A protein surface that mixes small hydrophobic side chains with arginines and glutamines asks two things of a binder. The greasy parts have to be covered closely, and any polar group covered along with them needs a partner to replace the water it loses. That is the problem posed by this site on an HMA domain-containing protein from a Pseudomonadota bacterium, and the binder facing it is a nanobody of 120 residues. All structures and outcomes here are computed rather than measured, with each effect judged by comparing how well the predicted interfaces rate.

The target sequence: MRAVVIAISGMNNAAVARSVRSALELIRGVQDVEVRPQSAEAHVRFDPELVDDWQLCRAVQAVGCRGELRT

The starting nanobody: QVKLQQSGGGLVQPGGSLRLSCAASESIGSINVMGWYRQAPGNQRELVATINSAGFALYADSVKGRFTISRDNAKNTVYLQMNNLEPGDTAVYYCNLFVVYPDGRPAEYWGQGTQVTVSS

Co-folded model of the target and the binder:
Amino acid sequence: MRAVVIAISGMNNAAVARSVRSALELIRGVQDVEVRPQSAEAHVRFDPELVDDWQLCRAVQAVGCRGELRT
Amino acid sequence: QVKLQQSGGGLVQPGGSLRLSCAASESIGSINVMGWYRQAPGNQRELVATINSAGFALYADSVKGRFTISRDNAKNTVYLQMNNLEPGDTAVYYCNLFVVYPDGRPAEYWGQGTQVTVSS
Repeated sequence: MRAVVIAISGMNNAAVARSVRSALELIRGVQDVEVRPQSAEAHVRFDPELVDDWQLCRAVQAVGCRGELRT
Repeated sequence: QVKLQQSGGGLVQPGGSLRLSCAASESIGSINVMGWYRQAPGNQRELVATINSAGFALYADSVKGRFTISRDNAKNTVYLQMNNLEPGDTAVYYCNLFVVYPDGRPAEYWGQGTQVTVSS
């Protein structure tokens, strides 16, 4: 299991935040998702054998946001 | 499984225009984003523009106001209209598709690349 924090731009309301959570939770290999609108972040635990961290950022793009991995 | 077929590109003078096209070989699910990345010699591949299935577009700052991305969902095709081209736009342009299938499987596909050269 790995954990990452994704900085998210464009997450401007609760509906968008729910869309981000739902898209990430759909992905096979994602264990836990916590979306923090106040800090514009998603905290994701996942199985790196099934999905990689860049694919998580691409799922954020697919819902209309910009995602960047934090170190 | 999905193939991305690119067309367009070529040599153009500064200030000129080009239109790139990229067609996906299959219908794409609802959670997806298509777009364009570019890579110049000696540089990392960089985002140019993306557009999701609902039509929401994102652009790199360097191309805002000059490039327009659009998509035709019925044709599974994305287009990049490139206006006021500059020598700094010279690169290989790659079409990209990211999709999450209904069973949750993530997938990423790349086109073959097309050269865009802006030179006098």

Numbering runs sequentially along each chain, with no antibody scheme. The site spans the target's helical residues A23, L26, Q55, R58, A59 and Q61 to V63, loop residues including I27, R28, V51 and G64, and R66 on a strand. In each round a script edits the nanobody, and the result is compared with the parent sequence, the best design up to that point.

Round 1 makes the edits V33Y and N52W. In CDR1, V33 rests against the target's Q61 and A62, while N52 in CDR2 touches A62 and hydrogen bonds to its backbone. The pair is predicted to weaken binding sharply, and the model cannot place the nanobody reliably. Two large rings probably overfill a spot where small side chains sit close to the helix.

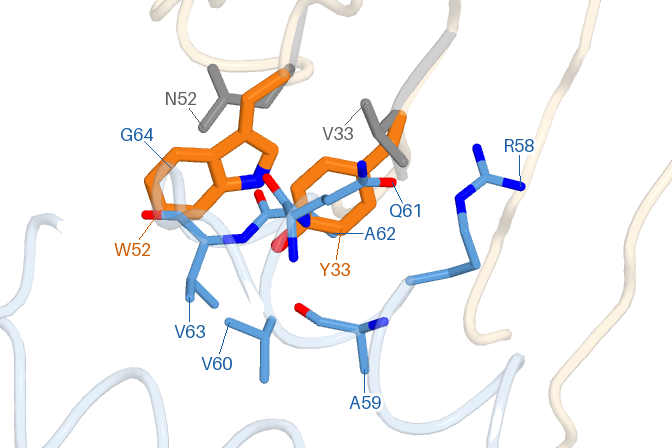
V33Y and N52W laid onto the parent's pose near target R58 to G64, with old side chains gray, new ones orange and target residues blue. Dashes in these pictures mark polar contacts in a single prediction; the description keeps to bonds found in a majority of the models.

Round 2 combines N52L, at that same hydrogen bond, with P106A in CDR3, where the proline lies against target I27, V51 and Q55. The modelled interface deteriorates badly, leaving no trustworthy pose. Leucine's side chain cannot hydrogen bond and alanine covers less than proline, so either could be responsible.

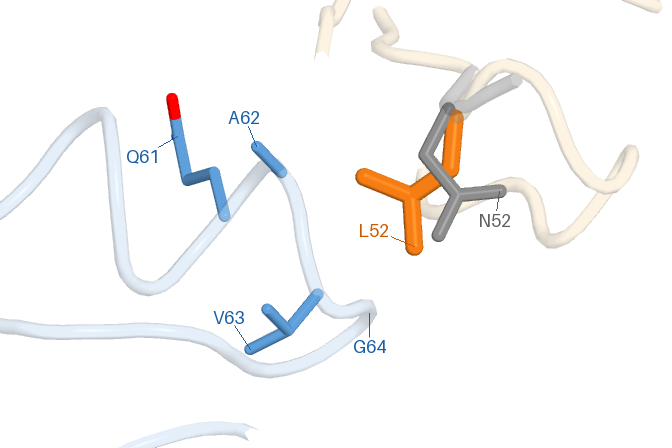
N52L laid onto the parent's pose, beside target Q61 to G64.

Round 3 pairs N52K with N32I, at a CDR1 residue that only grazes target A62. Predicted binding is much weaker, again without a dependable pose. Lysine can donate a hydrogen bond, but it may be too long to do so where asparagine does.

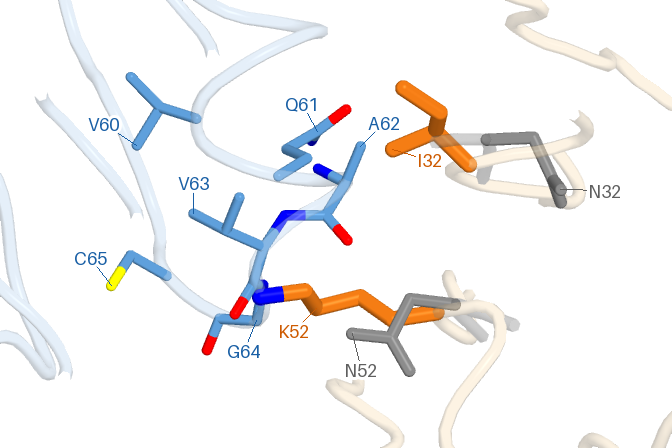
N52K and N32I laid onto the parent's pose, beside target V60 to C65.

In round 4 the edits are V33H, V100L and P102Y. V33 meets target Q61 and A62, V100 in CDR3 leans on L26 and I27, and P102 just brushes L26. Together they are predicted to weaken binding greatly, and no convincing complex forms. All three add bulk, which suggests crowding without identifying a culprit.

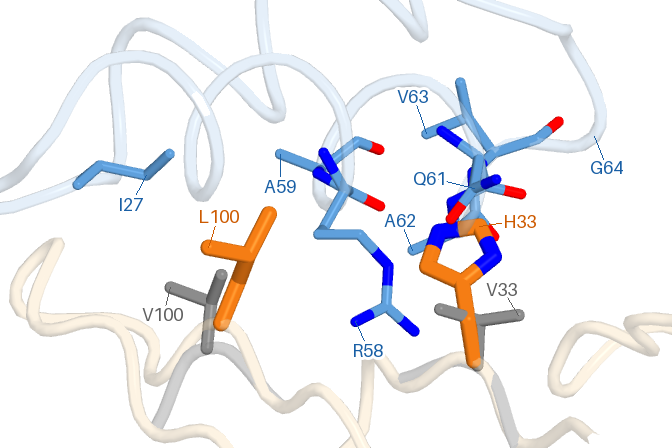
V100L and V33H laid onto the parent's pose, with target I27, R58, A59 and Q61 to G64.

Round 5 tries N52Q, lengthening the side chain that bonds to target A62, and G104V, at a CDR3 glycine whose backbone hydrogen bonds to that of target R28. The modelled interface is far poorer and its geometry uncertain. Glutamine may overshoot, or valine may disturb a turn that relies on glycine. Every variant replacing N52 has fared badly, though always with another edit present.

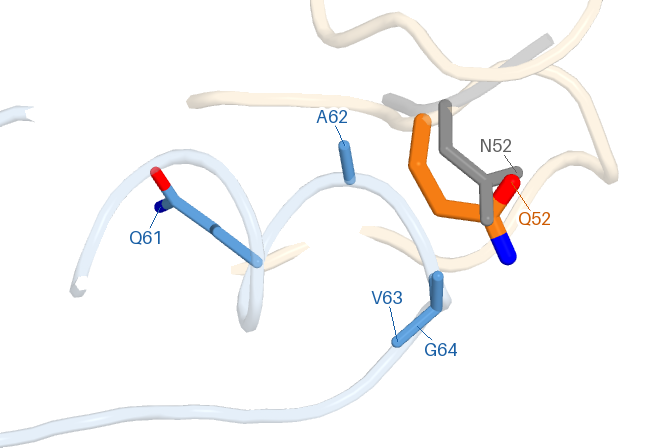
N52Q next to target Q61 to G64.

Round 6 brings P106V, at the proline over target I27, V51 and Q55, and E108D, at a CDR3 glutamate that forms a salt bridge with target R58. This is predicted to strengthen binding, and both edits enter the parent sequence. V106 still covers I27 and V51, while D108 keeps the salt bridge and adds a hydrogen bond to Q55. The nanobody's I31 also reaches target A23. The shorter acid may help by serving two neighbours on one helix, though its effect is not isolated.

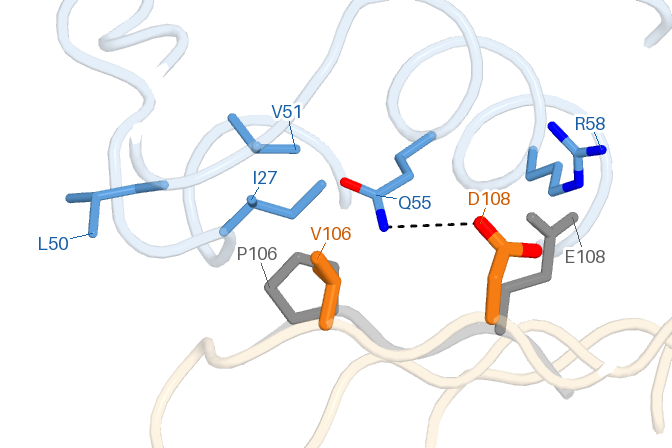
P106V and E108D with target I27, L50, V51, Q55 and R58.

Round 7 tests L58F and D103E. The nanobody's L58, in CDR2, lies along target R66, and D103 in CDR3 now has only a glancing contact with target R28. The modelled interface holds about level, so the parent sequence stays. F58 and E103 do much as their predecessors did, and losing the backbone bond from nanobody Y59 to R66 and V106's contact with V51 carries no evident net cost.

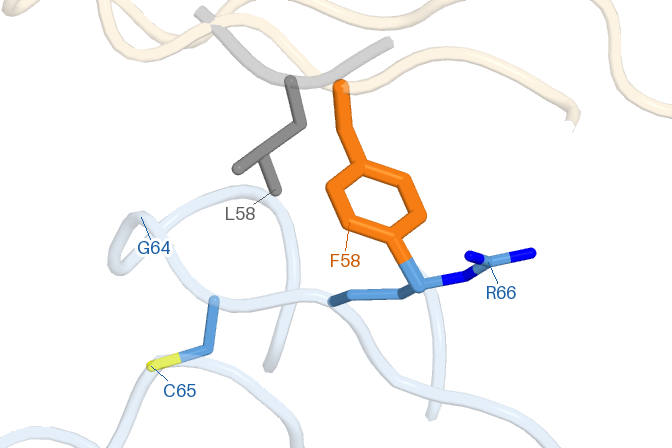
L58F beside target G64, C65 and R66.

Round 8 makes L58Q, at the leucine along target R66, and D108E, at the aspartate bonded to target Q55 and R58. The modelled interface improves, and this becomes the parent sequence. The nanobody's Q58 still lies against R66 and adds a hydrogen bond to the backbone of target C65. E108 retains only the salt bridge, V106 trades V51 for Q55, and Y59 loses its bond to R66. Glutamine is the likelier source of the gain, since its amide can satisfy exposed backbone as leucine and phenylalanine cannot.

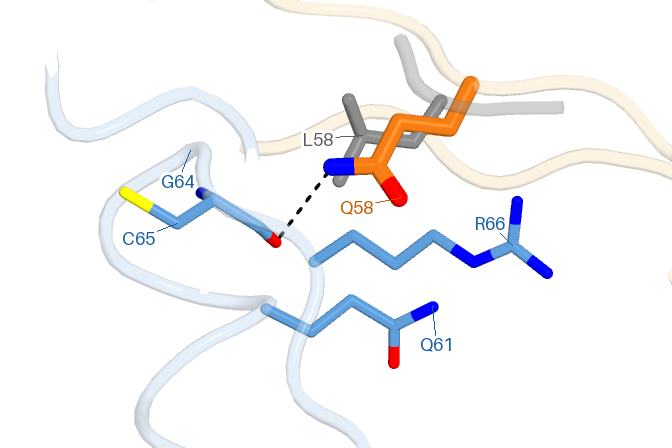
L58Q with target Q61, G64, C65 and R66.

Round 9 joins A54G, at a CDR2 alanine with no lasting target contact, to E108D, at the salt bridge with target R58. Binding is predicted to weaken, and neither edit is kept. D108 regains its hydrogen bond to Q55, while V106 slips off that residue. Glycine may loosen CDR2, but the contacts do not settle the cause.

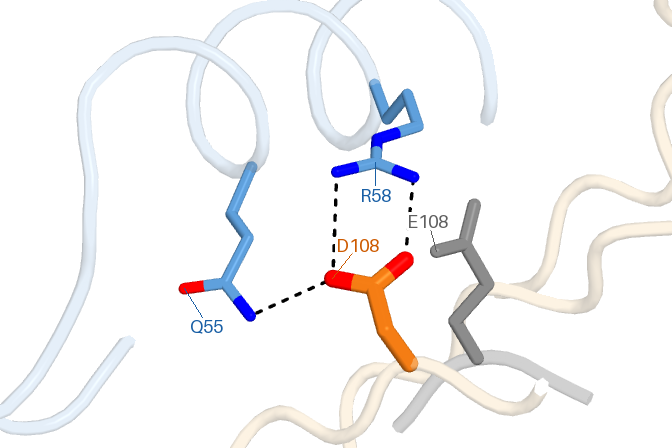
E108D facing target Q55 and R58.

Round 10 uses E108D again, at the same salt bridge, with V100I, at the valine against target L26 and I27. These edits are predicted to strengthen binding and are carried forward. I100 extends its reach to target A59, and D108 nestles against R58 while bonding to both it and Q55. The nanobody's Q58 moves its hydrogen bond to the backbone of target G64, and Y59 recovers its bond to R66, although F56 and N96 lose contacts. Isoleucine plausibly fills the hydrophobic patch better while keeping valine's branching near the backbone.

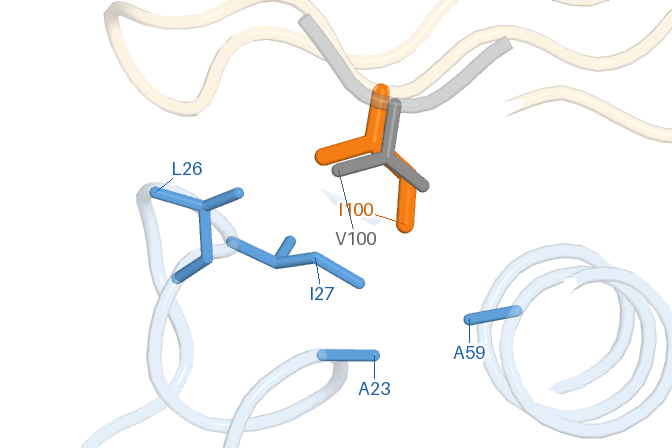
V100I among target A23, L26, I27 and A59.

Round 11 introduces I31V and F98Y. I31 skims target L26 and A62, and F98 in CDR3 sits against target Q55, R58 and A59. The modelled interface deteriorates steeply. Y98 keeps those contacts and adds a hydrogen bond to the Q55 backbone, but D108 loses its own bond to Q55 and its close fit against R58, and V31 leaves L26. The hydroxyl may disrupt a better arrangement than the one it creates, so a new hydrogen bond need not be a net gain.

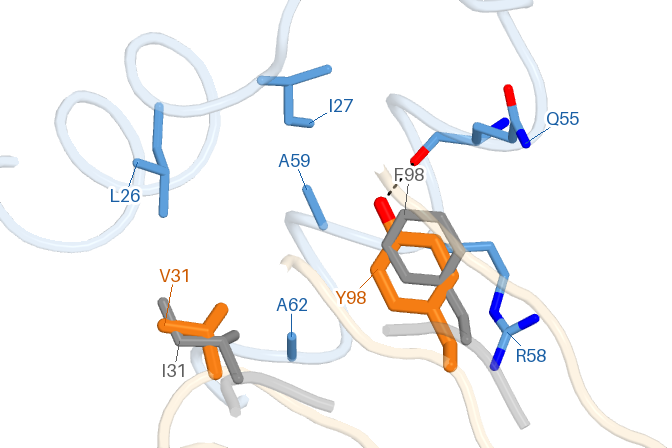
F98Y and I31V with target L26, I27, Q55, R58, A59 and A62.

In round 12 come F56Y and D103T. F56 in CDR2 is barely in reach of target G64, whereas D103 in this parent has a salt bridge and a backbone hydrogen bond with target R28. Predicted binding is essentially unchanged, and the parent sequence stands. Y56 settles onto G64 and T103 largely lets go of R28. Either the effects cancel or neither contact matters much, which would be unsurprising for a salt bridge exposed to water.

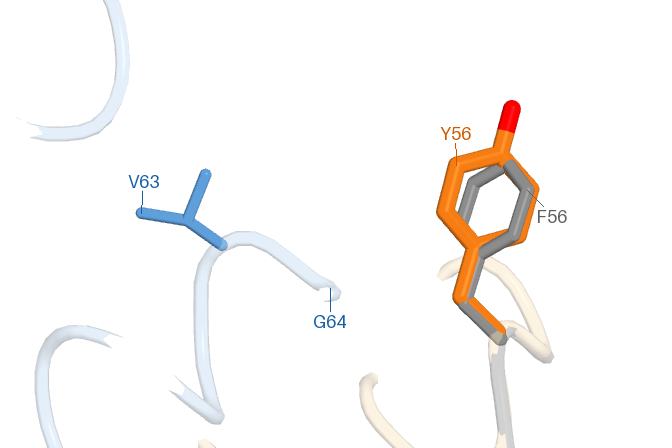
F56Y near target V63 and G64.

Round 13 makes V106P and D108E, replacing the valine on target I27 and the aspartate engaging target Q55 and R58. A large loss of binding is predicted. P106 adds contact with Q55, but E108 is left with just the salt bridge. The longer acid may fit this parent poorly, although glutamate was part of the gain in round 8, so any preference seems to depend on context.

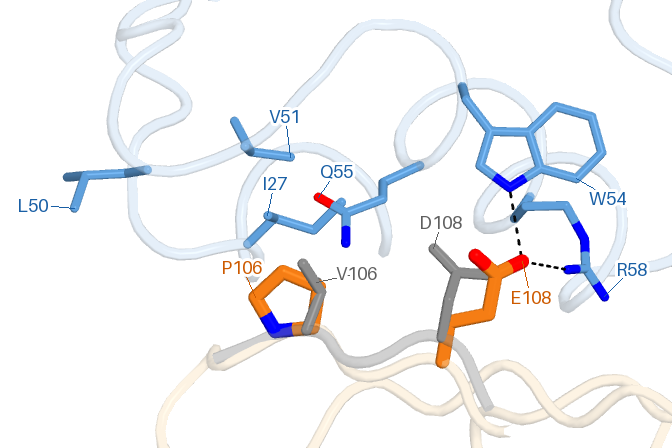
V106P and D108E with target I27, L50, V51, W54, Q55 and R58.

Round 14 combines V106P, again at the contact with target I27, with I28V and F56N. The nanobody's I28, in CDR1, makes no consistent contact, and F56 only skirts target G64. The modelled interface improves, and all three edits pass into the parent sequence. P106 spans I27, V51 and Q55, while V28 stays clear of the target, N56 lightly touches V63 and G64, and I100 loses A59. Proline's broader coverage may help when D108 is present, but the other two edits could contribute.

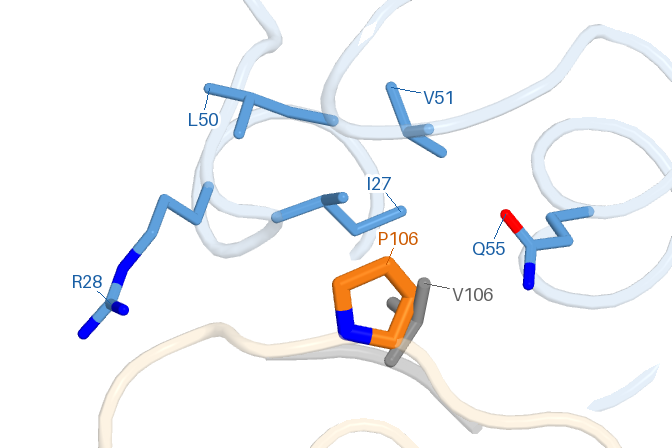
V106P with target I27, R28, L50, V51 and Q55.

Round 15 tries I31D and N96Y. I31 has faint contacts with target L26 and A62, and N96 in CDR3 has one with target R58. The edits are predicted to weaken binding severely. D31 makes no stable contact and Y96 presses on R58. Elsewhere, the nanobody's Q58 loses its hold on target G64 and C65, and its framework D61 loses a salt bridge with R66. The new ring may push the nanobody out of register, or the charge may suit those hydrophobic neighbours poorly.

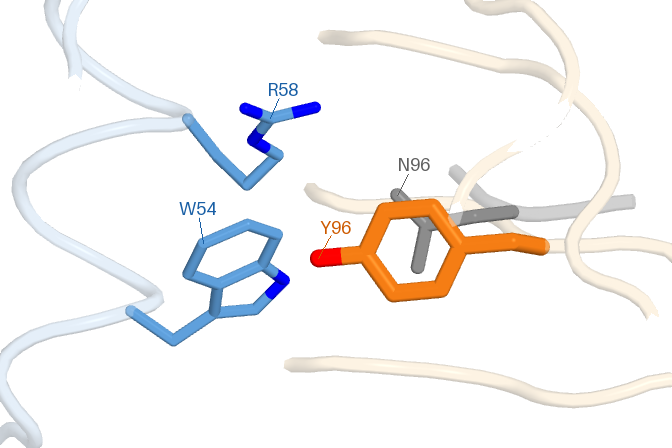
N96Y beside target W54 and R58.

The edits in round 16 are N32S, at the residue brushing target A62, and G104F, at the glycine bonded to the backbone of target R28. The modelled interface deteriorates markedly. S32 drifts out of contact, while F104 keeps the backbone bond and reaches L26. However, V33 and D108 no longer sit snugly on target R58, and D108 approaches the like charge of target D52. A side chain at 104 may shift the loop, which would fit round 5 too.

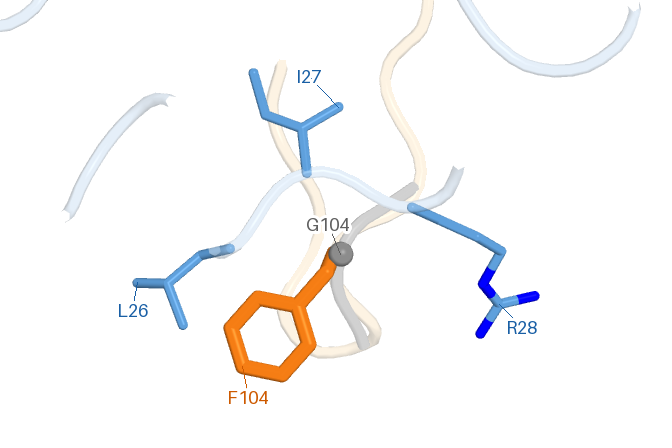
G104F with target L26, I27 and R28.

Round 17 applies Q58L and I100V. The nanobody's Q58 bonds to the backbone of target G64 and touches C65 and R66, while I100 covers L26 and I27. Predicted binding falls a long way. L58 rests on target Q61 and R66 without the hydrogen bond, and V100 keeps the same partners as isoleucine. The lost bond is the most visible explanation, though a looser hydrophobic fit could add to it.

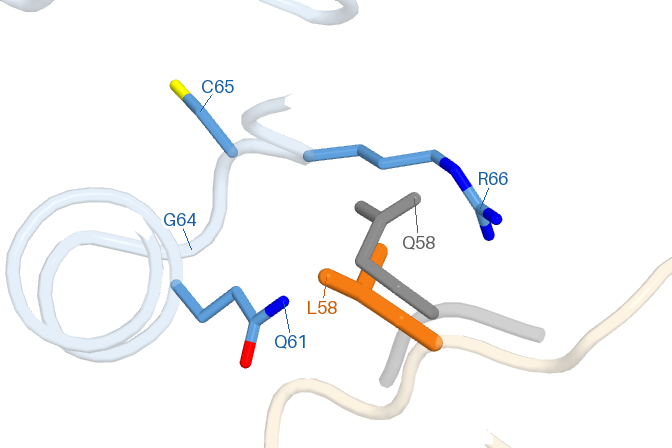
Q58L with target Q61, G64, C65 and R66.

Round 18 pairs R105Q, at a CDR3 arginine on the fringe of target R28, with D108H, at the aspartate holding target Q55 and R58. The modelled interface is much worse. Q105 remains peripheral, and H108 bonds to Q55 and touches target W54 but has no salt bridge. The nanobody's Q58 and Y59 also lose their hydrogen bonds to target G64 and R66. Removing the negative charge opposite R58 probably lets the whole interface shift.

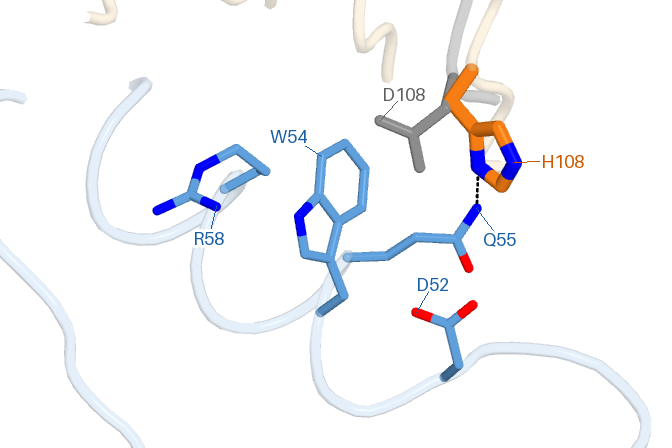
D108H with target D52, W54, Q55 and R58.

The best design overall is the one from round 14, which differs from the start by I28V, F56N, L58Q, V100I and E108D. Its modelled interface is confident, and it is predicted to bind far more strongly than the starting nanobody.

The final sequence: QVKLQQSGGGLVQPGGSLRLSCAASESVGSINVMGWYRQAPGNQRELVATINSAGNAQYADSVKGRFTISRDNAKNTVYLQMNNLEPGDTAVYYCNLFVIYPDGRPADYWGQGTQVTVSS

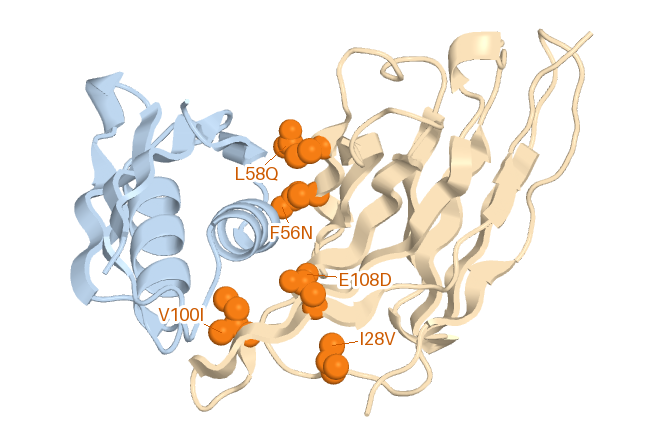
The final complex, with the target pale blue, the nanobody pale orange and the side chains that differ from the start as orange spheres.

The predictions favor a binder that covers this site with compact side chains and meets its polar groups at the right length. In CDR3, that means an acid at 108 for target R58, preferably an aspartate that also reaches Q55, and phenylalanine at 98 against the same helix. Isoleucine at 100 covers target L26 and I27, proline or valine at 106 covers I27 and its surroundings, and glycine at 104 pairs with the R28 backbone. In CDR2, the favored residues are amides that bond to target backbone, N52 to A62 and Q58 to G64, while Y59 and framework D61 engage target R66. A small V33 completes the fit over target Q61 and A62.

Nanobody positions 56 and 103 appear more forgiving. The predictions argue against replacing N52, removing the charge at 108, adding a hydroxyl at 98, or adding bulk at 33, 96 or 104. Because every round changes several residues together, these preferences are inferences from combinations of edits.